# Reading a nanobody interface on 6-carboxy-5,6,7,8-tetrahydropterin synthase

A glycine, the one residue without a side chain, sits just past the end of a helix on the target, 6-carboxy-5,6,7,8-tetrahydropterin synthase. The binder is a nanobody modelled against this loop and the nearby helices. Nothing here is measured: the structures and the effects on binding are all computed predictions.

Target sequence: MHSVTKTIDFCYGHRLLNYEGQCKYLHGHNGKLEIDVESKSLDDKGMVIDFTVIKETVKTWIDSKMDHRMILSREDPLISVLEEAGQPIYVMEENPTAENIAKLVFNQVKSKGIDVKEIRLWETPTSYASYSEMS

Starting nanobody: QVQLVESGGGLVQAGGSLRLSCAASGFTFSADYMHWYRQAPGKEREWVAAINGRRGTTHYADSVKGRFTISRDNAKNTVYLQMNSLKPEDTAVYYCNVMSLPPGGRILEYWGQGTQVTVSA

The predicted pose of the binder on its target:
Amino acid sequence: MHSVTKTIDFCYGHRLLNYEGQCKYLHGHNGKLEIDVESKSLDDKGMVIDFTVIKETVKTWIDSKMDHRMILSREDPLISVLEEAGQPIYVMEENPTAENIAKLVFNQVKSKGIDVKEIRLWETPTSYASYSEMS
Amino acid sequence: QVQLVESGGGLVQAGGSLRLSCAASGFTFSADYMHWYRQAPGKEREWVAAINGRRGTTHYADSVKGRFTISRDNAKNTVYLQMNSLKPEDTAVYYCNVMSLPPGGRILEYWGQGTQVTVSA
């Protein structure tokens, strides 16, 4: 089994609904995504995947949809307030925890046909949340 | 010139099956990623299934996993979507999409015109 990891940096803000800590207030992170791809065999160029594929698909999507965005739950009443203030938002179905953002990114990478093993999202230099599917 | 032509759409009762085809010209499937997307009226386009043209691995959206199967026939340059156990919520225009990575590292993306699938209750 061979694996490679591509890192993508982006900056985002968010808050958690129904939370009794400081994360209930809008705040931000310099996020680091790690995209782990694996394969039983290498291709004819000796690669698991050409990193250009991840750059041209996943990074492009992150840059256009999530980078410099407020990531908010669809249920968040601040969406209308921030939209009226001209602030760019990414709306997601679930509470925008690092775990749920990692799952969202995993599904986006999978949709490109990439054999993604795991997504890790670092919200700080010392901790990450991850999502993977066993198959 | 790259061209993608979908076919096989139609009207079917819930629980029924349809097989969509996407005939392609102007590239080889072995170097490309191929996808099916769908768009229901008033909704954003959503991904349905993907096949890795080089490895043959497949991926599915959760909403269709276990019911839909993507496959390809490289000799015919055709990708298929077998749709079983169809539900009214599967009603949409279905689009074939190809991402090609030519030498030099720029991804090119191509779309078909779409084929309508309507699932009656």

Numbering runs sequentially along each chain, not by an antibody scheme. Each step mutates the current lead, meaning the best design so far, beginning with the starting nanobody.

## 1. What do Arg55→Tyr and Thr57→Ser do?

Predicted binding is much weaker. In the current lead's CDR2, Arg55 hydrogen-bonds to target Ser39 and the backbone of Ser41, Met47 and Val48, while the binder's Thr57 hydrogen-bonds to target Asp115. The variant cannot be placed reliably, and either mutation could be responsible.

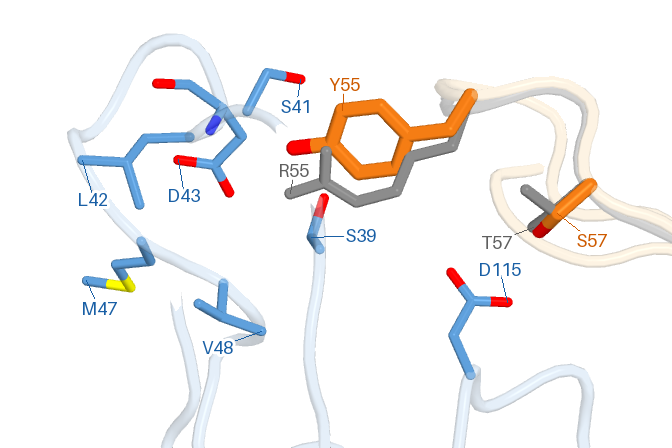
Arg55→Tyr and Thr57→Ser are laid onto the earlier pose near target Ser39 and Asp115, with old side chains gray, new ones orange and target residues blue. Dashes in these pictures mark polar contacts in a single prediction; the description keeps to bonds found in a majority of the models.

## 2. How do Tyr33→Val and Ile107→Leu fare?

The pair brings a large predicted loss. Tyr33 in CDR1 rests against target Val53 and Gly113, and Ile107 in CDR3 against Val53 and Glu56. The variant's pose is uncertain. Valine may be too short to replace the ring, but its effect is not isolated.

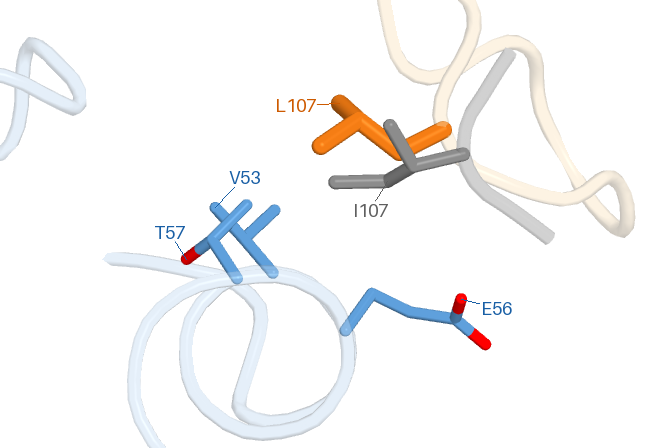
Ile107→Leu is shown beside target Val53, Glu56 and Thr57.

## 3. What follows from Asn52→Ser and Arg55→Met?

This variant is predicted to bind far worse, with no dependable pose. Asn52 in CDR2 only grazes target Gly113 and Asp115. Methionine cannot donate Arg55's side-chain hydrogen bonds, a plausible cause, though Ser52 may contribute.

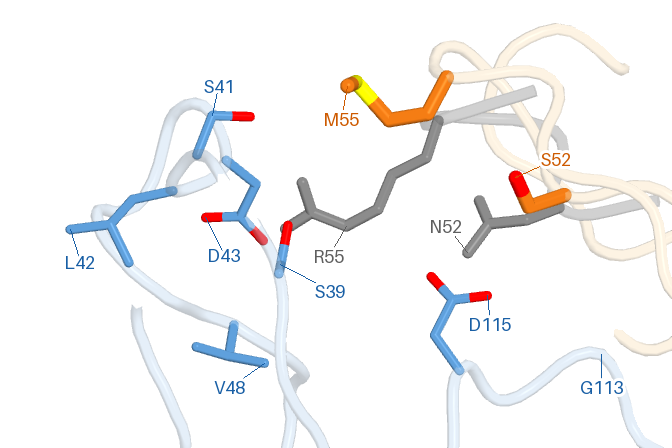
Arg55→Met and Asn52→Ser are overlaid on the earlier pose near target Ser39, Val48 and Asp115.

## 4. What about Gly105→Tyr with Ile107→Leu?

The predicted effect is strongly negative, and the model finds no convincing placement. Gly105 in CDR3 brushes target Thr52, and a tyrosine could crowd that spot or restrict the loop. Leu107 also appears in step 2, so it remains a suspect.

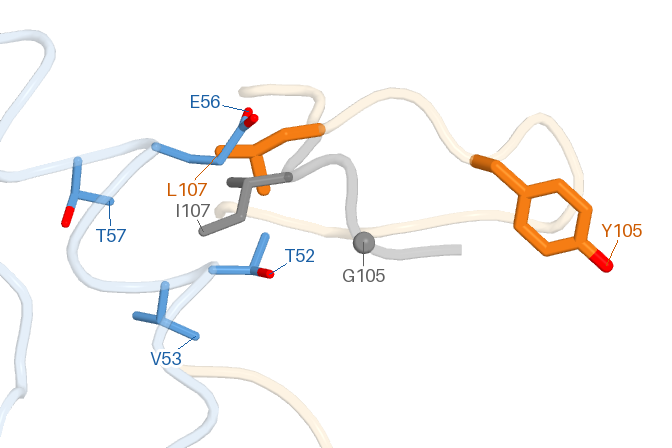
Ile107→Leu and Gly105→Tyr are laid onto the earlier pose by target Thr52, Val53 and Glu56.

## 5. What do Tyr33→His and His35→Arg change?

The design is predicted to bind worse. In CDR1, His33 hydrogen-bonds to the backbone of target Lys112 and Gly113 but gives up Val53. Arg35 bonds to the backbone of Ser111, where His35 used that of Lys112, and brings positive charge close to that lysine.

Elsewhere, binder Asp62 gains a salt bridge with target Lys103, while binder Trp47 loses its bond to Ser111 and Leu101 leaves Asp50. Repulsion and lost packing may outweigh the new polar contacts.

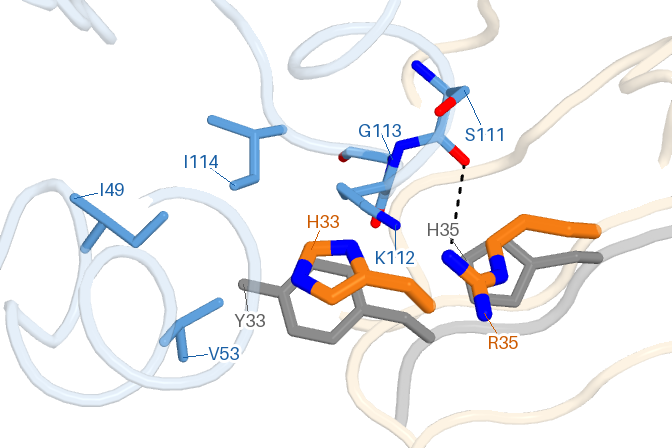
Tyr33→His and His35→Arg are shown with target Val53, Ser111, Lys112 and Gly113.

## 6. What does Tyr33→Arg do alone?

By the model, the variant is much less likely to bind, and its position is unresolved. A flexible, charged chain probably covers target Val53 and Gly113 poorly compared with a flat ring, and Lys112 may repel it.

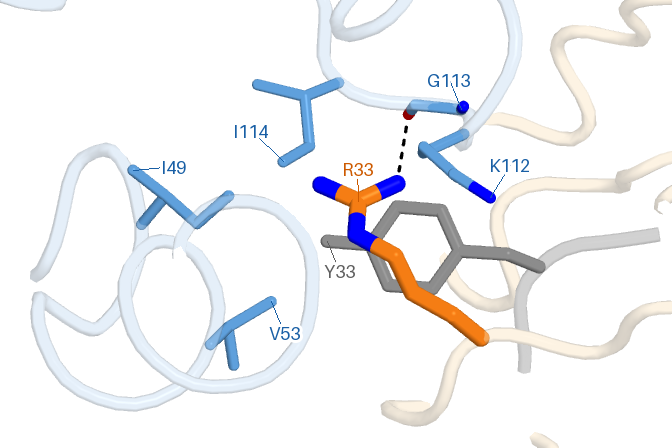
Tyr33→Arg is shown near target Val53, Lys112 and Gly113.

## 7. How do Ala50→Leu and Arg55→Tyr fare?

Predicted binding is far weaker, without a trustworthy pose. Ala50 in CDR2 lightly contacts target Lys110, Ser111 and Gly113, where leucine may not fit. Tyr55 recurs from step 1, again with a partner, so neither mutation can be singled out.

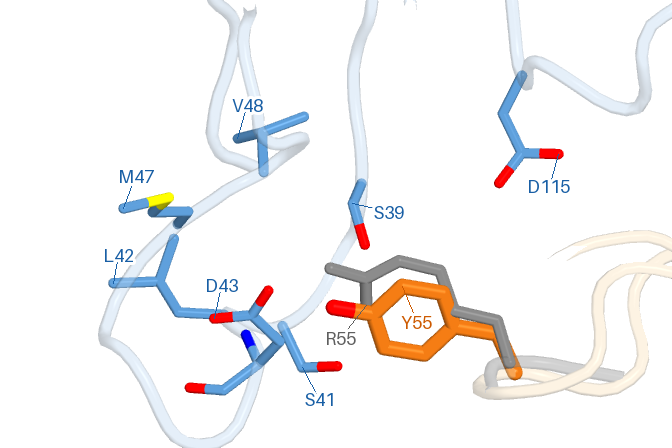
Arg55→Tyr is overlaid on the earlier pose near target Ser39, Ser41, Met47 and Val48.

## 8. What happens with Leu101→Glu?

The result is a large predicted loss. Leu101 in CDR3 lies against target Asp50. The variant has no reliable pose, but a carboxylate here would trade hydrophobic contact for likely repulsion from that aspartate.

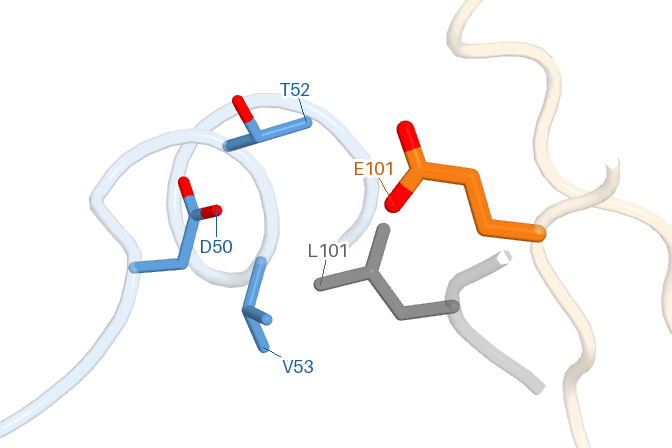
Leu101→Glu is laid onto the earlier pose beside target Asp50, Thr52 and Val53.

## 9. What comes of His59→Phe and Arg106→Ser?

Together they are predicted to bind much worse, leaving the pose in doubt. His59 in CDR2 leans on target Lys110 and Gly113 and hydrogen-bonds to Asp115, a bond phenylalanine cannot make. Arg106 in CDR3 only skims target Glu56, but losing its positive charge could matter too.

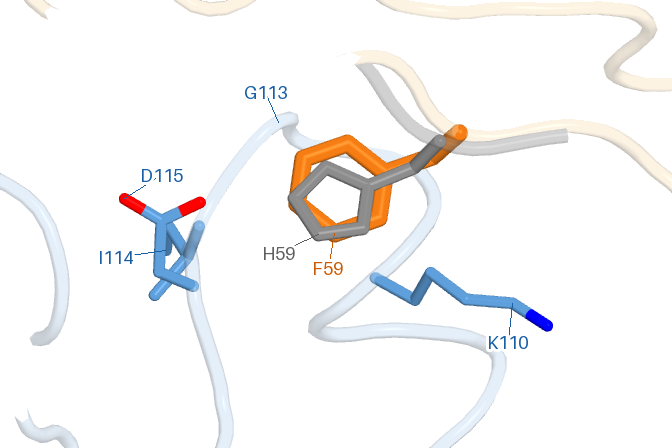
His59→Phe is shown with target Lys110, Gly113 and Asp115.

## 10. What about Met99→Thr with Leu101→Val?

The predicted effect is sharply negative, and no placement is convincing. In CDR3, Met99 reaches target Thr57 and Lys112, and Leu101 reaches Asp50. Both replacements are shorter and branch near the backbone, so either may fall short of the target.

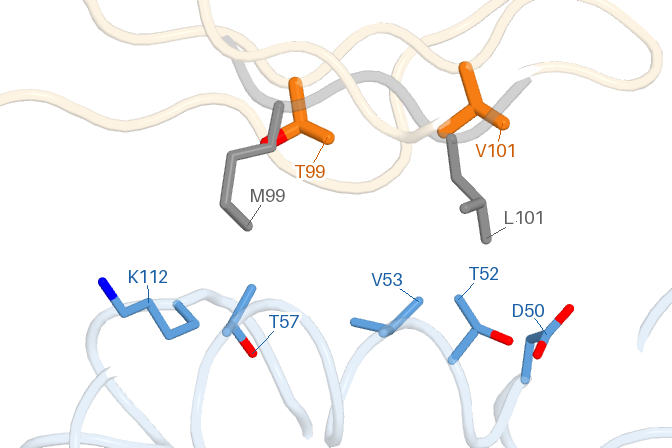
Met99→Thr and Leu101→Val are overlaid on the earlier pose near target Asp50, Thr57 and Lys112.

## 11. What does Tyr33→Thr do?

This variant is far less likely to bind, by the model, which cannot settle on a pose. Threonine offers a hydroxyl but no ring, and probably cannot span target Val53 and Gly113.

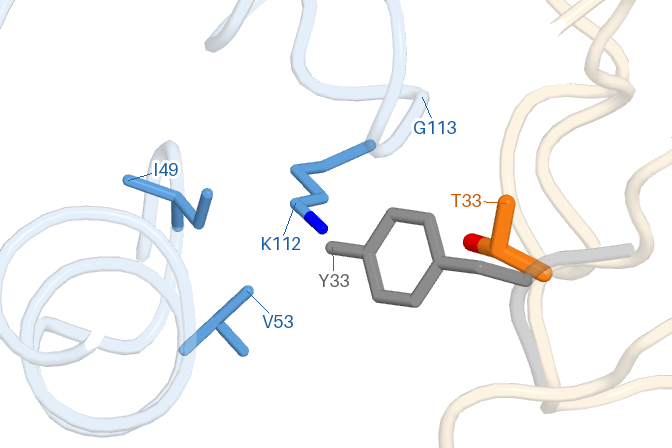
Tyr33→Thr is laid onto the earlier pose by target Val53 and Gly113.

## 12. What does Tyr33→Phe do?

The variant is predicted to bind better and becomes the current lead. Phe33 keeps target Val53 and Gly113 and adds Lys112 and Ile114, although binder Met99 loses touch with Lys112. Tyrosine's hydroxyl has no hydrogen bond to the target, so removing it may let the ring settle without burying an unpaired polar group.

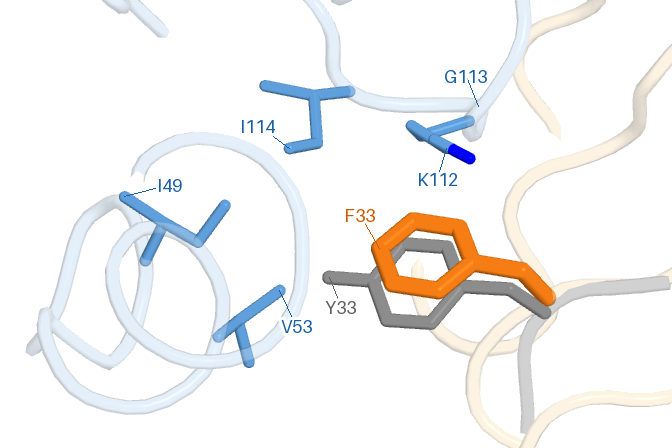
Tyr33→Phe is shown among target Val53, Lys112, Gly113 and Ile114.

## 13. What happens with Phe33→Ala?

Predicted binding is much weaker, and the pose becomes uncertain. A methyl group cannot cover what the ring does, from target Val53 to Ile114. Alanine is nonpolar too, so the position seems to need size and shape as well.

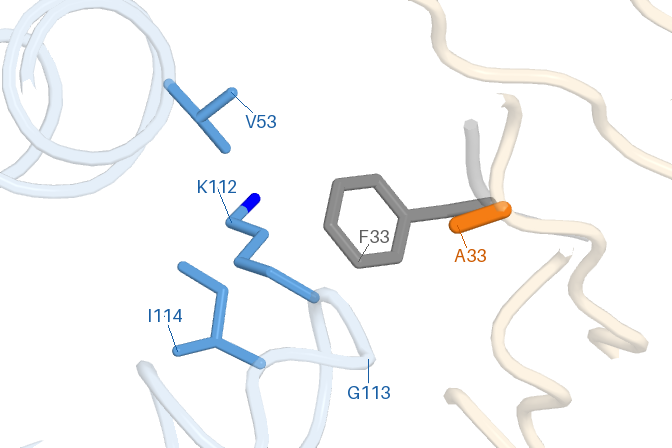
Phe33→Ala is overlaid on the earlier pose near target Val53, Gly113 and Ile114.

## 14. How do Leu101→Phe and Ile107→Met fare?

The pair gives a predicted gain, and both mutations join Phe33 in the current lead. Leu101, by now against target Thr52 and Val53, gives way to a ring lying along Val53, Glu56 and Thr57. Met107 touches target Glu56 as Ile107 does, and binder Phe33 loses contact with Lys112. Broader coverage of the helix may explain the gain, but neither mutation is tested alone.

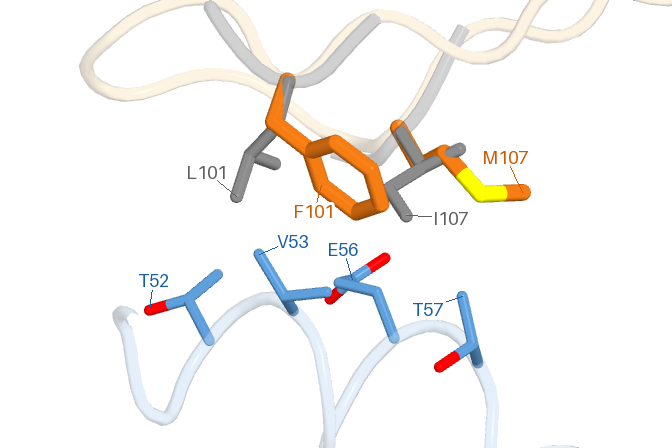
Leu101→Phe and Ile107→Met are shown along target Thr52, Val53, Glu56 and Thr57.

## 15. What does Arg55→His change?

Predicted binding is about the same, so the current lead keeps Arg55. His55 retains the hydrogen bonds to target Ser39 and the Val48 backbone, but not those to Ser41 and Met47. It nestles against Ser39, Leu42 and Asp43, and binder Asn52 gains a bond to target Asp115. These changes appear to balance.

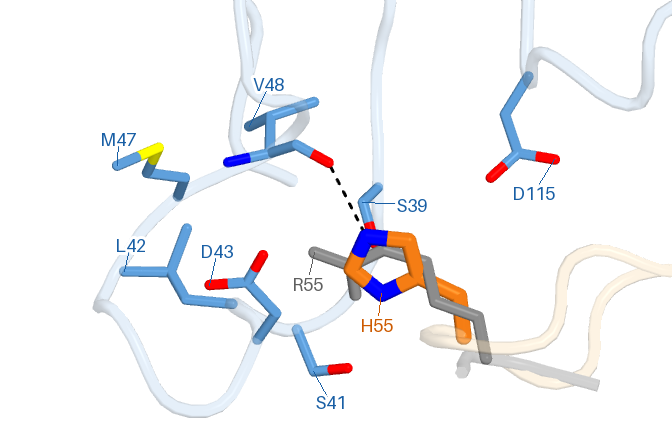
Arg55→His is shown with target Ser39, Leu42, Asp43 and Val48.

## 16. What follows from Ala50→Thr?

The predicted effect is negative. Thr50 hydrogen-bonds to the backbone of target Ser111 and presses against Gly113, while binder His35 switches its backbone bond from Lys112 to Ser111. The added bulk may displace a better arrangement, though the contacts alone do not explain the loss.

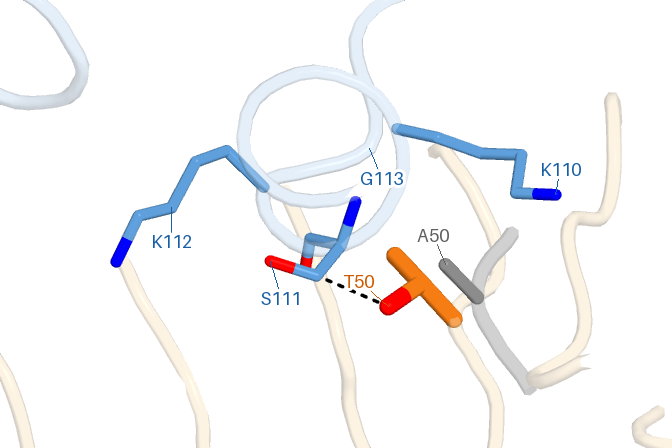
Ala50→Thr is shown beside target Ser111, Lys112 and Gly113.

## 17. What do Phe33→Tyr and Phe101→Tyr do?

The variant is predicted to bind far worse and cannot be placed with confidence. Both rings touch target Val53 in the current lead, and added hydroxyls may be hard to accommodate there. Step 12 favors Phe33 over tyrosine, but the share due to Tyr101 is unknown.

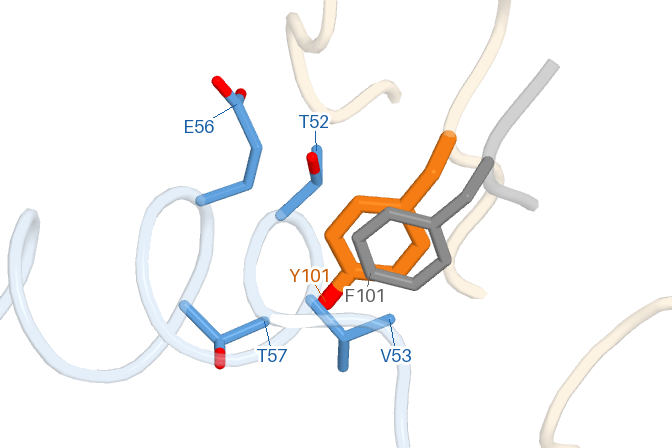
Phe101→Tyr is laid onto the earlier pose by target Val53, Glu56 and Thr57.

## The resulting design

The best design is that of step 14, carrying Tyr33→Phe, Leu101→Phe and Ile107→Met. It is predicted to bind far better than the start, and its interface is modelled with confidence.

Final nanobody: QVQLVESGGGLVQAGGSLRLSCAASGFTFSADFMHWYRQAPGKEREWVAAINGRRGTTHYADSVKGRFTISRDNAKNTVYLQMNSLKPEDTAVYYCNVMSFPPGGRMLEYWGQGTQVTVSA

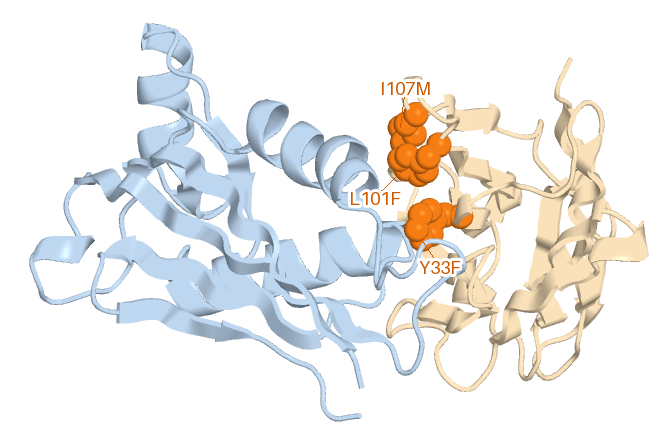
The whole final complex shows the target in pale blue and the binder in pale orange, with side chains that differ from the start as orange spheres.

## What this target wants from a binder

The predictions favor nonpolar rings around target Val53. Phenylalanine at binder position 33, spanning Val53 and Gly113, has the clearest support. Phe101 along the target's Val53, Glu56 and Thr57 is favored together with Met107 against Glu56.

Polar contacts surround these rings. Binder position 55 accepts arginine or histidine, both hydrogen-bonding to target Ser39 and the Val48 backbone. Binder Thr57 and His59 bond to target Asp115, His35 and Trp47 hold the backbone of Lys112 and Ser111, and Arg54 forms a salt bridge with Asp44, though none of these is mutated alone.

The predictions argue against small or charged residues at binder position 33, glutamate at 101, and enlarging Ala50. Arg35, Tyr55, Met55, Phe59, Tyr101 and Leu107 appear only in paired mutations with predicted losses, so they call for caution without being individually ruled out.